Engineer: The surface in question is mostly helical: an acidic patch with an arginine beside it, edged by glycine-containing loops. It belongs to a helix-turn-helix protein from Collimonas, a fold that often binds DNA, and the sequence may be only one domain. The binder is an antibody Fv.
Target sequence: MNYSELIERALGGESVNKKAKEWGIPQPTLDRYVKGKTLPDFEAALTMANAAGIGIEQAVKMLAKEERLRKQNAKKIAAAEKIKTNFNALASYVRARFSYS
Starting design: VH: EVQLQESGPSLVKPSQTLSLTCSVTGDSVDNLGLSWIRKFPGNKLEYMGYILRSGSTGYHPSLKSRISITRDTSKNQHYLQLSSVTTEDTATYYCANFSKNYWGEGTLVTVSA VL: DIVLTQSPATLSVTPGDSVSLSCRASQSVSKFLHWYQQKSHESPRLLIKYATELQSGIPSRFSGSGSGTDFTLSINSVETEDFGMYFCQQDQDTPYTFGGGTKLEIK
Numbering runs sequentially along each chain. What does the starting design hold on to?

Analyst: In VH, L52 lies against the target's S4, E5 and E8, with Y50 on E5 and F98 on E8. R53 forms a salt bridge with E8 and also reaches L11, V34 and the backbone of E14. The S99 side chain hydrogen-bonds to the backbone of G13. In VL, D91 pairs with R9, Y96 hydrogen-bonds to E5 and R9, F32 covers M1 and I54, and K31 rests on G53. All of this is modelled, contacts and outcomes alike, and none of it has been measured, so any of it may be mistaken.

Engineer: Take VH L52K + VL Q92V. L52 touches S4, E5 and E8; Q92 only grazes M1. How does the variant do?

Analyst: It comes out far behind the starting design in the prediction, so the start stays in place. No dependable arrangement emerges, so there are no new contacts to read. A lysine near two glutamates sounds favorable, but it gives up leucine's nonpolar surface, which may be part of the problem. The two mutations can't be separated here.

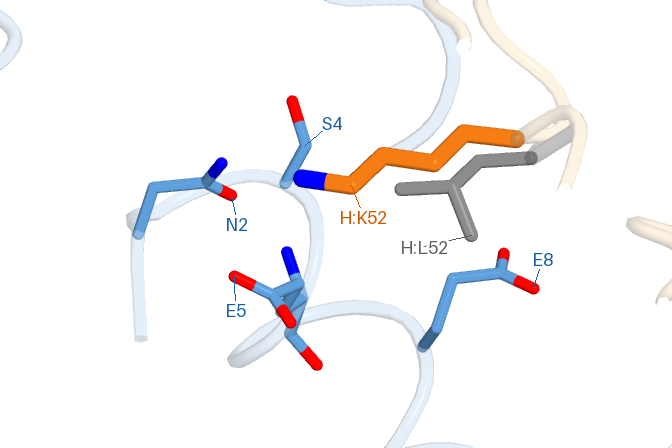
VH L52K laid onto the earlier design's pose near target N2, S4, E5 and E8, with the old side chain gray, the new one orange and the target's residues blue. Each close-up shows one of several predicted models, with close polar atoms joined by dashes; the text follows the consensus of the predictions, so the two can differ.

Engineer: Next, VH G33V + VH R53K + VL Y96N. G33 sits lightly by E8, R53 holds its salt bridge with E8, and Y96 hydrogen-bonds to E5 and R9.

Analyst: In the prediction this one also falls far behind, and nothing is carried forward. Again the model finds no reliable pose. R53K keeps the positive charge, so charge alone can't explain the loss; the smaller, non-aromatic asparagine at 96 may contribute, but the blame can't be assigned.

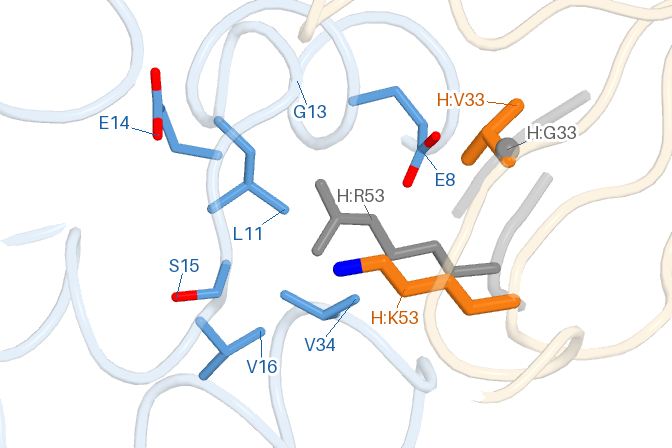
VH R53K and G33V laid onto the earlier design's pose, with target E8, L11, G13, E14, S15, V16 and V34.

Engineer: What about VH L52H + VH F98D + VL D91R? The old residues are L52 on S4, E5 and E8, F98 on E8, and D91 paired with R9.

Analyst: Far behind again in the prediction; the starting design remains the reference. The pose is not trustworthy, but the charges suggest a reason: D98 would bring a negative charge toward E8, and R91 a positive one toward R9. Both would be expected to repel.

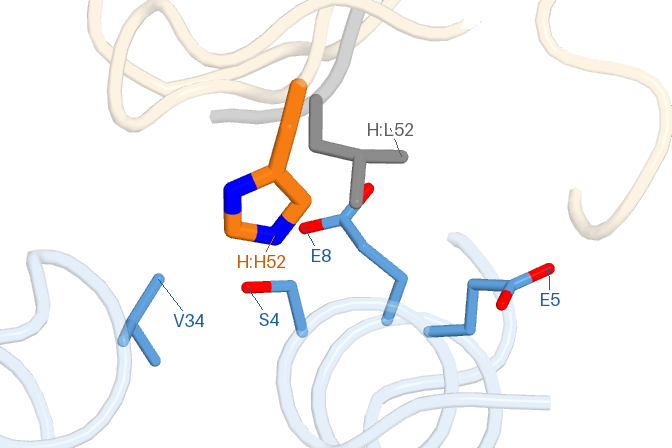
VH L52H laid onto the earlier design's pose, with target S4, E5, E8 and V34.

Engineer: Now a single mutation, VH S56V. S56 just brushes S4.

Analyst: This variant comes out ahead in the prediction and becomes the best design so far. V56 now rests properly against S4. Valine's larger nonpolar side chain probably fills space that serine left open.

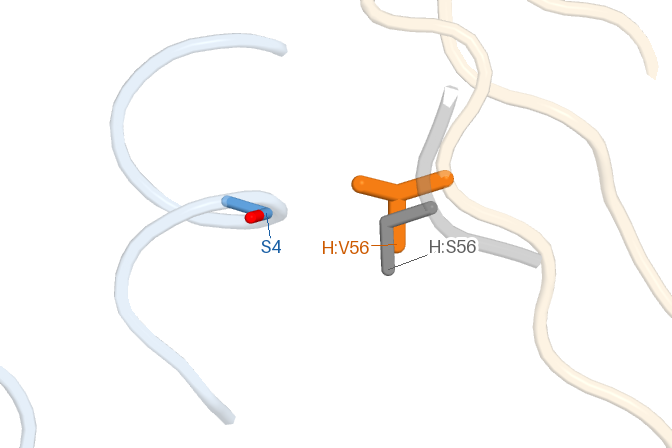
VH S56V beside target S4.

Engineer: With V56 in place, consider VH D27Y + VH V56I + VL F32W. D27 lightly meets G13, V56 rests on S4, and F32 covers M1 and I54.

Analyst: It comes out behind in the prediction, so V56 stays and none of the three is kept. Yet Y27 gains a side-chain hydrogen bond to the backbone of G13, and W32 spreads over M1, R9, G53 and I54. Only I56 loses ground, barely meeting S4. The contacts don't settle why the whole is worse; more contact is not automatically better.

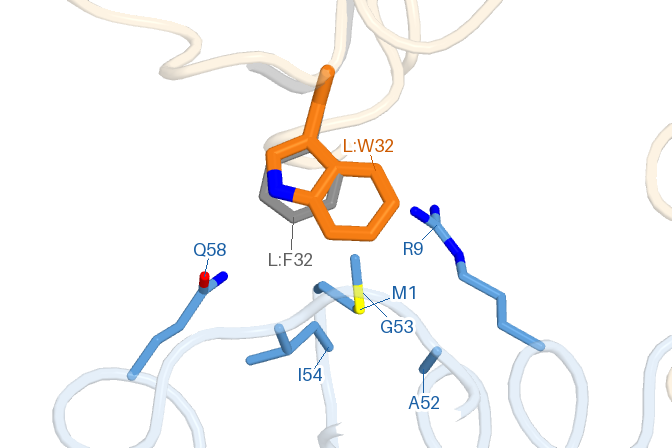
VL F32W with target M1, R9, A52, G53, I54 and Q58.

Engineer: And VH Y50F + VH S99R? Y50 packs against E5 and hydrogen-bonds to it, while S99 lies on G12.

Analyst: The prediction puts it far behind, and the best design so far is unchanged. No confident new contacts can be described. Phenylalanine keeps the ring but lacks the hydroxyl, so losing the polar link to E5 is a plausible cost. The arginine at 99 may matter just as much.

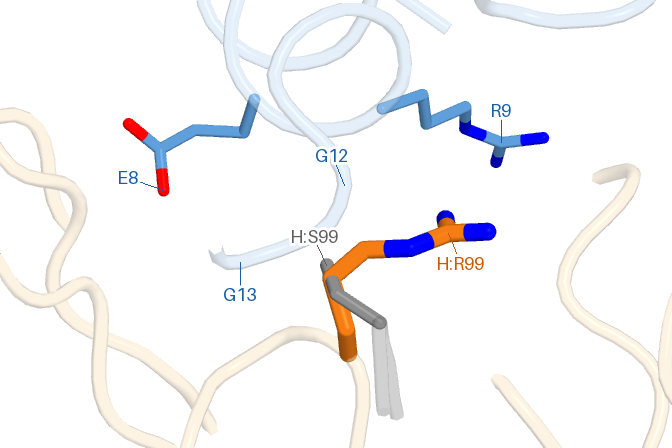
VH S99R with target E8, R9, G12 and G13.

Engineer: VL Q92Y comes alone. Q92 shares a backbone-to-backbone hydrogen bond with M1.

Analyst: On its own, this mutation comes out behind in the prediction, and Q92 stays. Y92 only skims M1, and the neighboring D93 loses its side-chain hydrogen bond to M1's backbone. The bulkier tyrosine may disturb this edge of the interface.

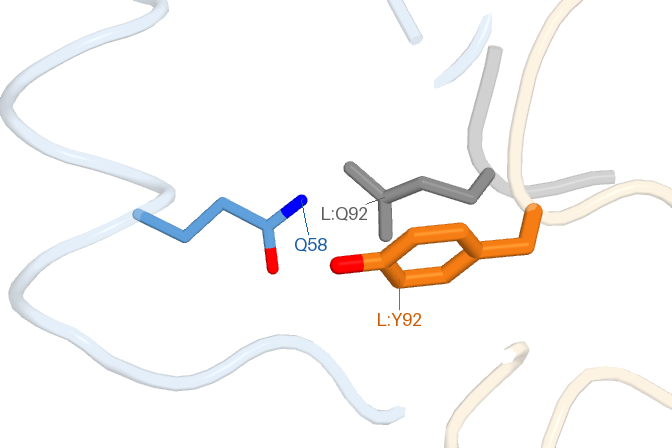
VL Q92Y near target Q58.

Engineer: Then VH G33A + VH G58Y + VH K100T. G33's backbone hydrogen-bonds to E8, G58 has no steady contact, and K100 lies on G13 with a salt bridge to E14.

Analyst: The variant comes out ahead in the prediction, and all three mutations are carried forward. A33 now packs against E8, Y58 still has no steady contact, and T100 has none either. Elsewhere, R53 and S54 reach K35, and F98 adds E5. The design loses the E14 salt bridge, V56's packing on S4 and D93's bond to M1, so none of those seems indispensable. Alanine's small nonpolar surface may help at 33, but the gain belongs to the trio.

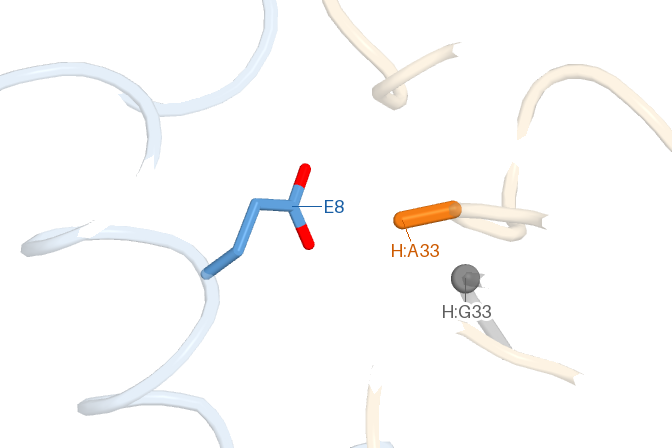
VH G33A beside target E8.

Engineer: From that design, VH N31Y + VH V56R. N31 grazes K35, and V56 now only grazes S4.

Analyst: Ahead once more in the prediction, and both are carried forward. R56 packs on N2 and S4 and forms a salt bridge with E66; Y31 lies on K35. D30 also pairs with K35, despite sitting near the like-charged D31, and Y50 adds a hydrogen bond to N2. Arginine's positive charge opposite E66 is a likely contributor, though Y31 shares the credit.

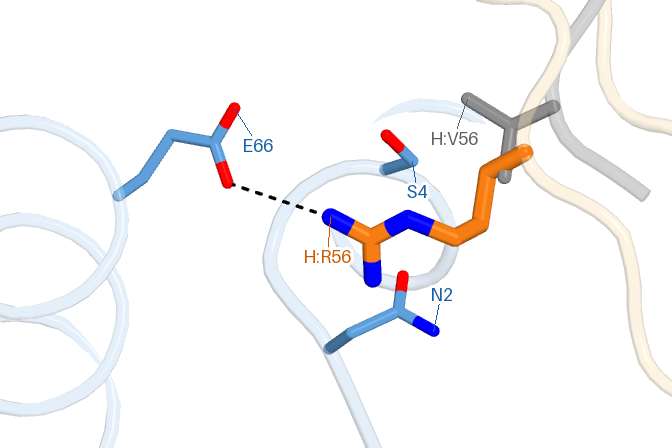
VH V56R with target N2, S4 and E66.

Engineer: How about VH Y31L + VH S99R? Y31 packs on K35, and the S99 side chain hydrogen-bonds to the backbone of G13.

Analyst: This pair comes out behind in the prediction; Y31 and S99 remain. L31 has no steady contact, and R99 lies on G12 without the G13 bond. D30's salt bridge with K35 and Y50's bond to N2 also disappear, though R53 regains E14's backbone and R56 bonds to S4. Leucine lacks tyrosine's aromatic ring, which may weaken the hold on K35.

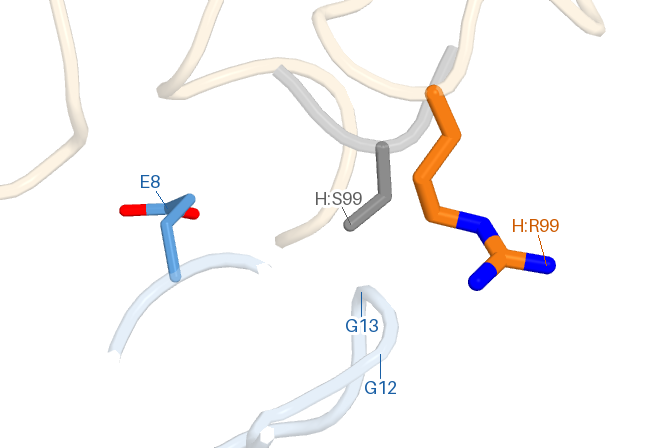
VH S99R with target E8, G12 and G13.

Engineer: A quieter position: VH N97H alone. N97 scarcely meets G13.

Analyst: Even so, it comes out behind in the prediction, and N97 stays. H97 meets G13 just as lightly. The differences lie nearby: S99 loses its bond to G13's backbone and S54 its bond to S4, while S54 gains packing on K35. Histidine's bulk may shift its neighbors, but that is only a guess.

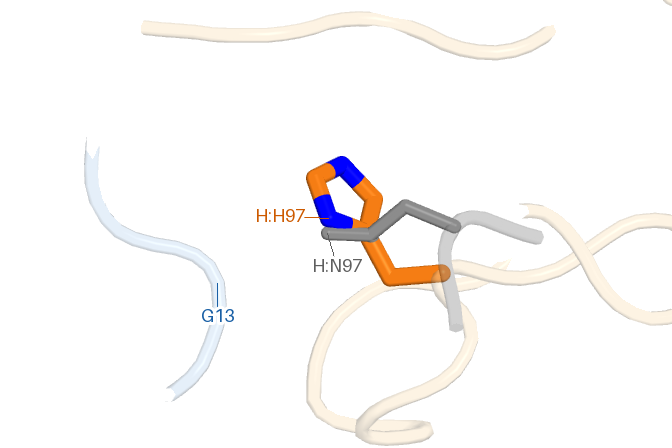
VH N97H beside target G13.

Engineer: VH L52R, also alone. L52 still covers S4, E5 and E8.

Analyst: It lands far behind in the prediction, and L52 is retained. No confident pose supports any new contacts. Here the mutation is isolated, so the large predicted loss belongs to position 52 itself. Nearby glutamates don't rescue an arginine, which suggests that leucine's nonpolar surface matters more there than added charge.

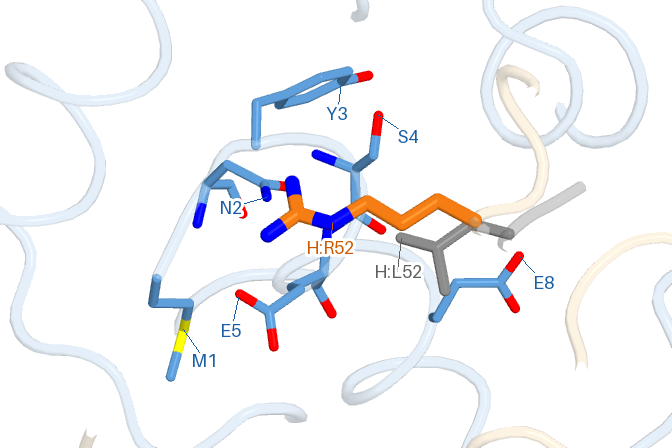
VH L52R laid onto the earlier design's pose, with target M1, N2, Y3, S4, E5 and E8.

Engineer: VH S54A, then. S54 hydrogen-bonds to S4 and shares a backbone-to-backbone bond with V34.

Analyst: This one comes out level in the prediction, so the best design so far keeps S54. A54 retains the backbone link to V34 and packs on K35, but the bond to S4 goes, as does R56's packing on S4. The retained backbone link may be why so little changes.

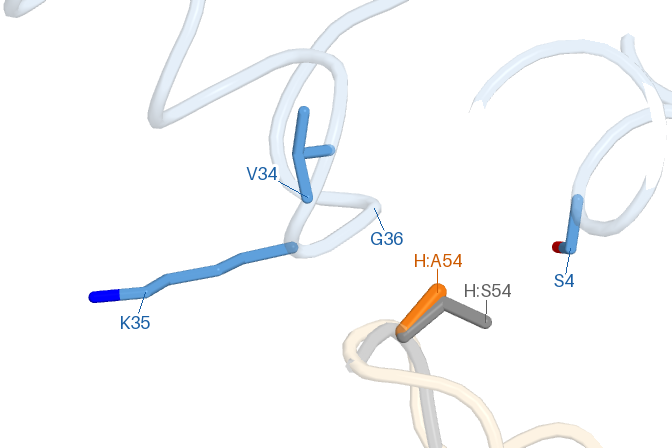
VH S54A with target S4, V34, K35 and G36.

Engineer: VH Y50S + VH R56N + VL D91Q. Y50 bonds to N2 and E5 and packs on E5, R56 pairs with E66, and D91 pairs with R9.

Analyst: The prediction places it far behind, and all three old residues stay. S50 makes no steady contact, N56 reaches only S4, and Q91 keeps just a backbone hydrogen bond to R9. Two salt bridges go with the swapped charges, and D30's bridge to K35 goes too. Losing that much charge pairing probably hurts, but no single mutation can be blamed.

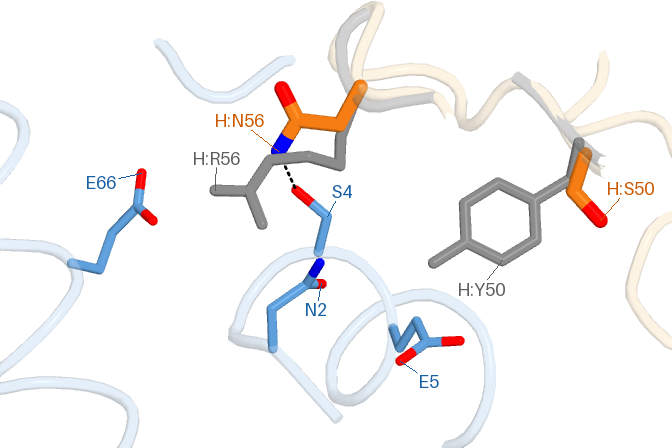
VH R56N and Y50S with target N2, S4, E5 and E66.

Engineer: VH R53Q + VH S54Q + VH S99D. R53 pairs with E8 and packs on V34, S54 bonds to S4 and V34, and S99 bonds to G13's backbone.

Analyst: Far behind in the prediction, with nothing carried forward. Q53 still hydrogen-bonds to E8 and packs on E8 and V34; Q54 keeps S4 and adds K35 and G36; D99 keeps G13 and adds G12. What is missing is R53's charge opposite E8, a plausible but unisolated cause.

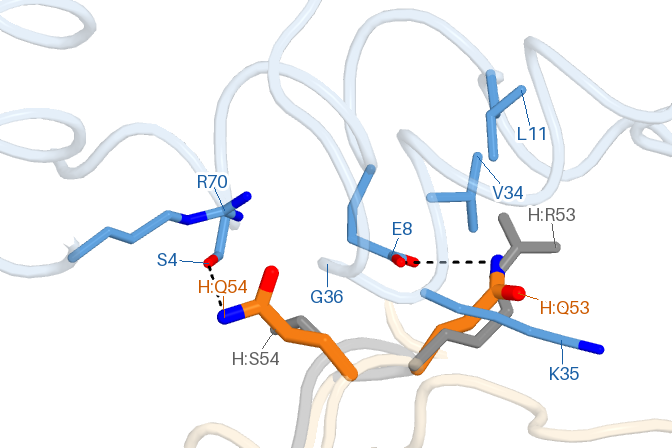
VH R53Q and S54Q with target S4, E8, L11, V34, K35, G36 and R70.

Engineer: VH D30G + VH R56S + VH Y102D. D30 pairs with K35 but sits near D31, R56 pairs with E66, and Y102 grazes G13.

Analyst: It comes out behind in the prediction, and the reference design is unchanged. G30 and D102 have no steady contact, and S56 barely meets S4. Y31 also loses K35. R53 gains L11 and E14's backbone, which doesn't compensate. The loss of two salt bridges is a reasonable suspect.

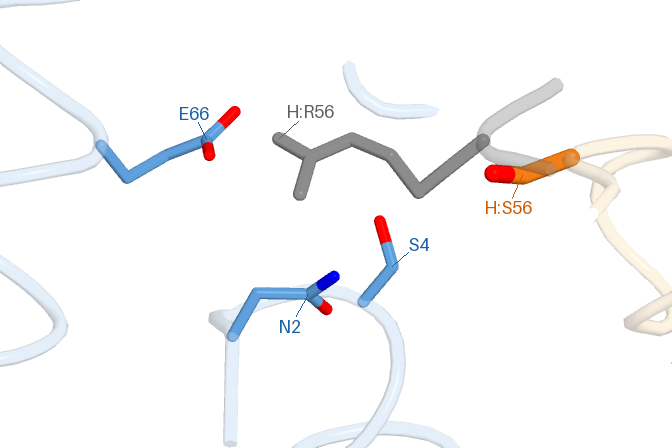
VH R56S with target N2, S4 and E66.

Engineer: VH L52I + VH Y102H + VL F32N. L52 covers S4, E5 and E8, Y102 grazes G13, and F32 packs on I54.

Analyst: Another variant far behind in the prediction, so the old residues stay. There is no reliable pose. Isoleucine is nonpolar too, so if position 52 contributes, shape must matter as well as polarity. Polar N32 is also a poor match for I54.

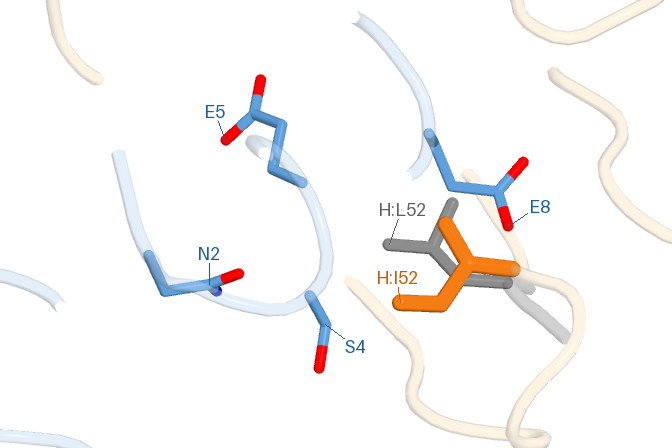
VH L52I with target N2, S4, E5 and E8.

Engineer: VH Y50T + VL F32L + VL Y96G. Y50 bonds to N2 and E5, F32 packs on I54, and Y96 bonds to E5 and R9.

Analyst: In the prediction it comes out far behind and is not kept. No dependable contacts remain to describe. All three mutations remove an aromatic ring, and two remove a tyrosine hydroxyl, which may explain the drop jointly but not individually.

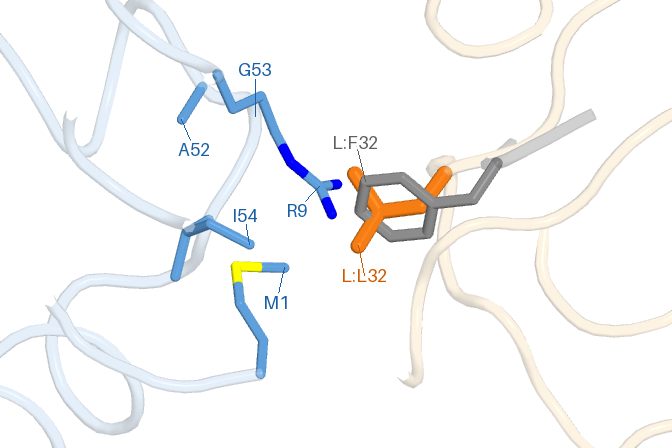
VL F32L with target M1, R9, A52, G53 and I54.

Engineer: Which design stands at the end?

Analyst: The one that combines VH N31Y, G33A, S56R, G58Y and K100T, with VL unchanged. It comes out far ahead of the start in the prediction.
Final design: VH: EVQLQESGPSLVKPSQTLSLTCSVTGDSVDYLALSWIRKFPGNKLEYMGYILRSGRTYYHPSLKSRISITRDTSKNQHYLQLSSVTTEDTATYYCANFSTNYWGEGTLVTVSA VL: DIVLTQSPATLSVTPGDSVSLSCRASQSVSKFLHWYQQKSHESPRLLIKYATELQSGIPSRFSGSGSGTDFTLSINSVETEDFGMYFCQQDQDTPYTFGGGTKLEIK

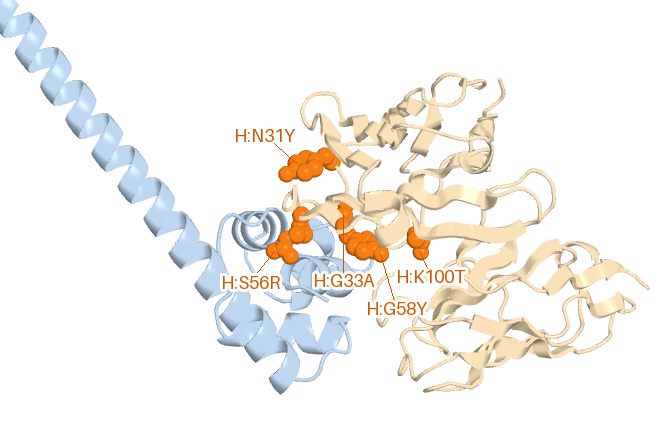
The whole final complex, with the target pale blue, the binder pale orange and the side chains that differ from the start shown as orange spheres.

Engineer: What does this target want from a binder?

Analyst: The predictions favor a nonpolar center with matched charges around it. VH 52 is the clearest case: keep leucine. Arginine alone fails badly, and lysine, histidine and isoleucine all sit in variants that fall far behind. Around it, favor arginine at VH 53 opposite E8, arginine at VH 56 opposite E66, and aspartate at VL 91 opposite R9. Their replacements came in combinations, so each one's share is uncertain.

Tyrosine looks best at VH 50 and VL 96, where it can hydrogen-bond to E5, and at VH 31 over K35. Phenylalanine suits VL 32 beside I54, and VH 98 beside E5 and E8. Small residues fit VH 33, as alanine, and VH 99, as serine bonding to G13's backbone. These preferences, too, rest mostly on grouped mutations. VH 54 is more forgiving, since alanine comes out level.

Avoid placing charge at VH 52 just because glutamates are near, putting like charges face to face, or assuming that added contacts mean a better design. Leave VH N97 and VL Q92 alone as well: they touch little, yet the single mutations tested there come out behind.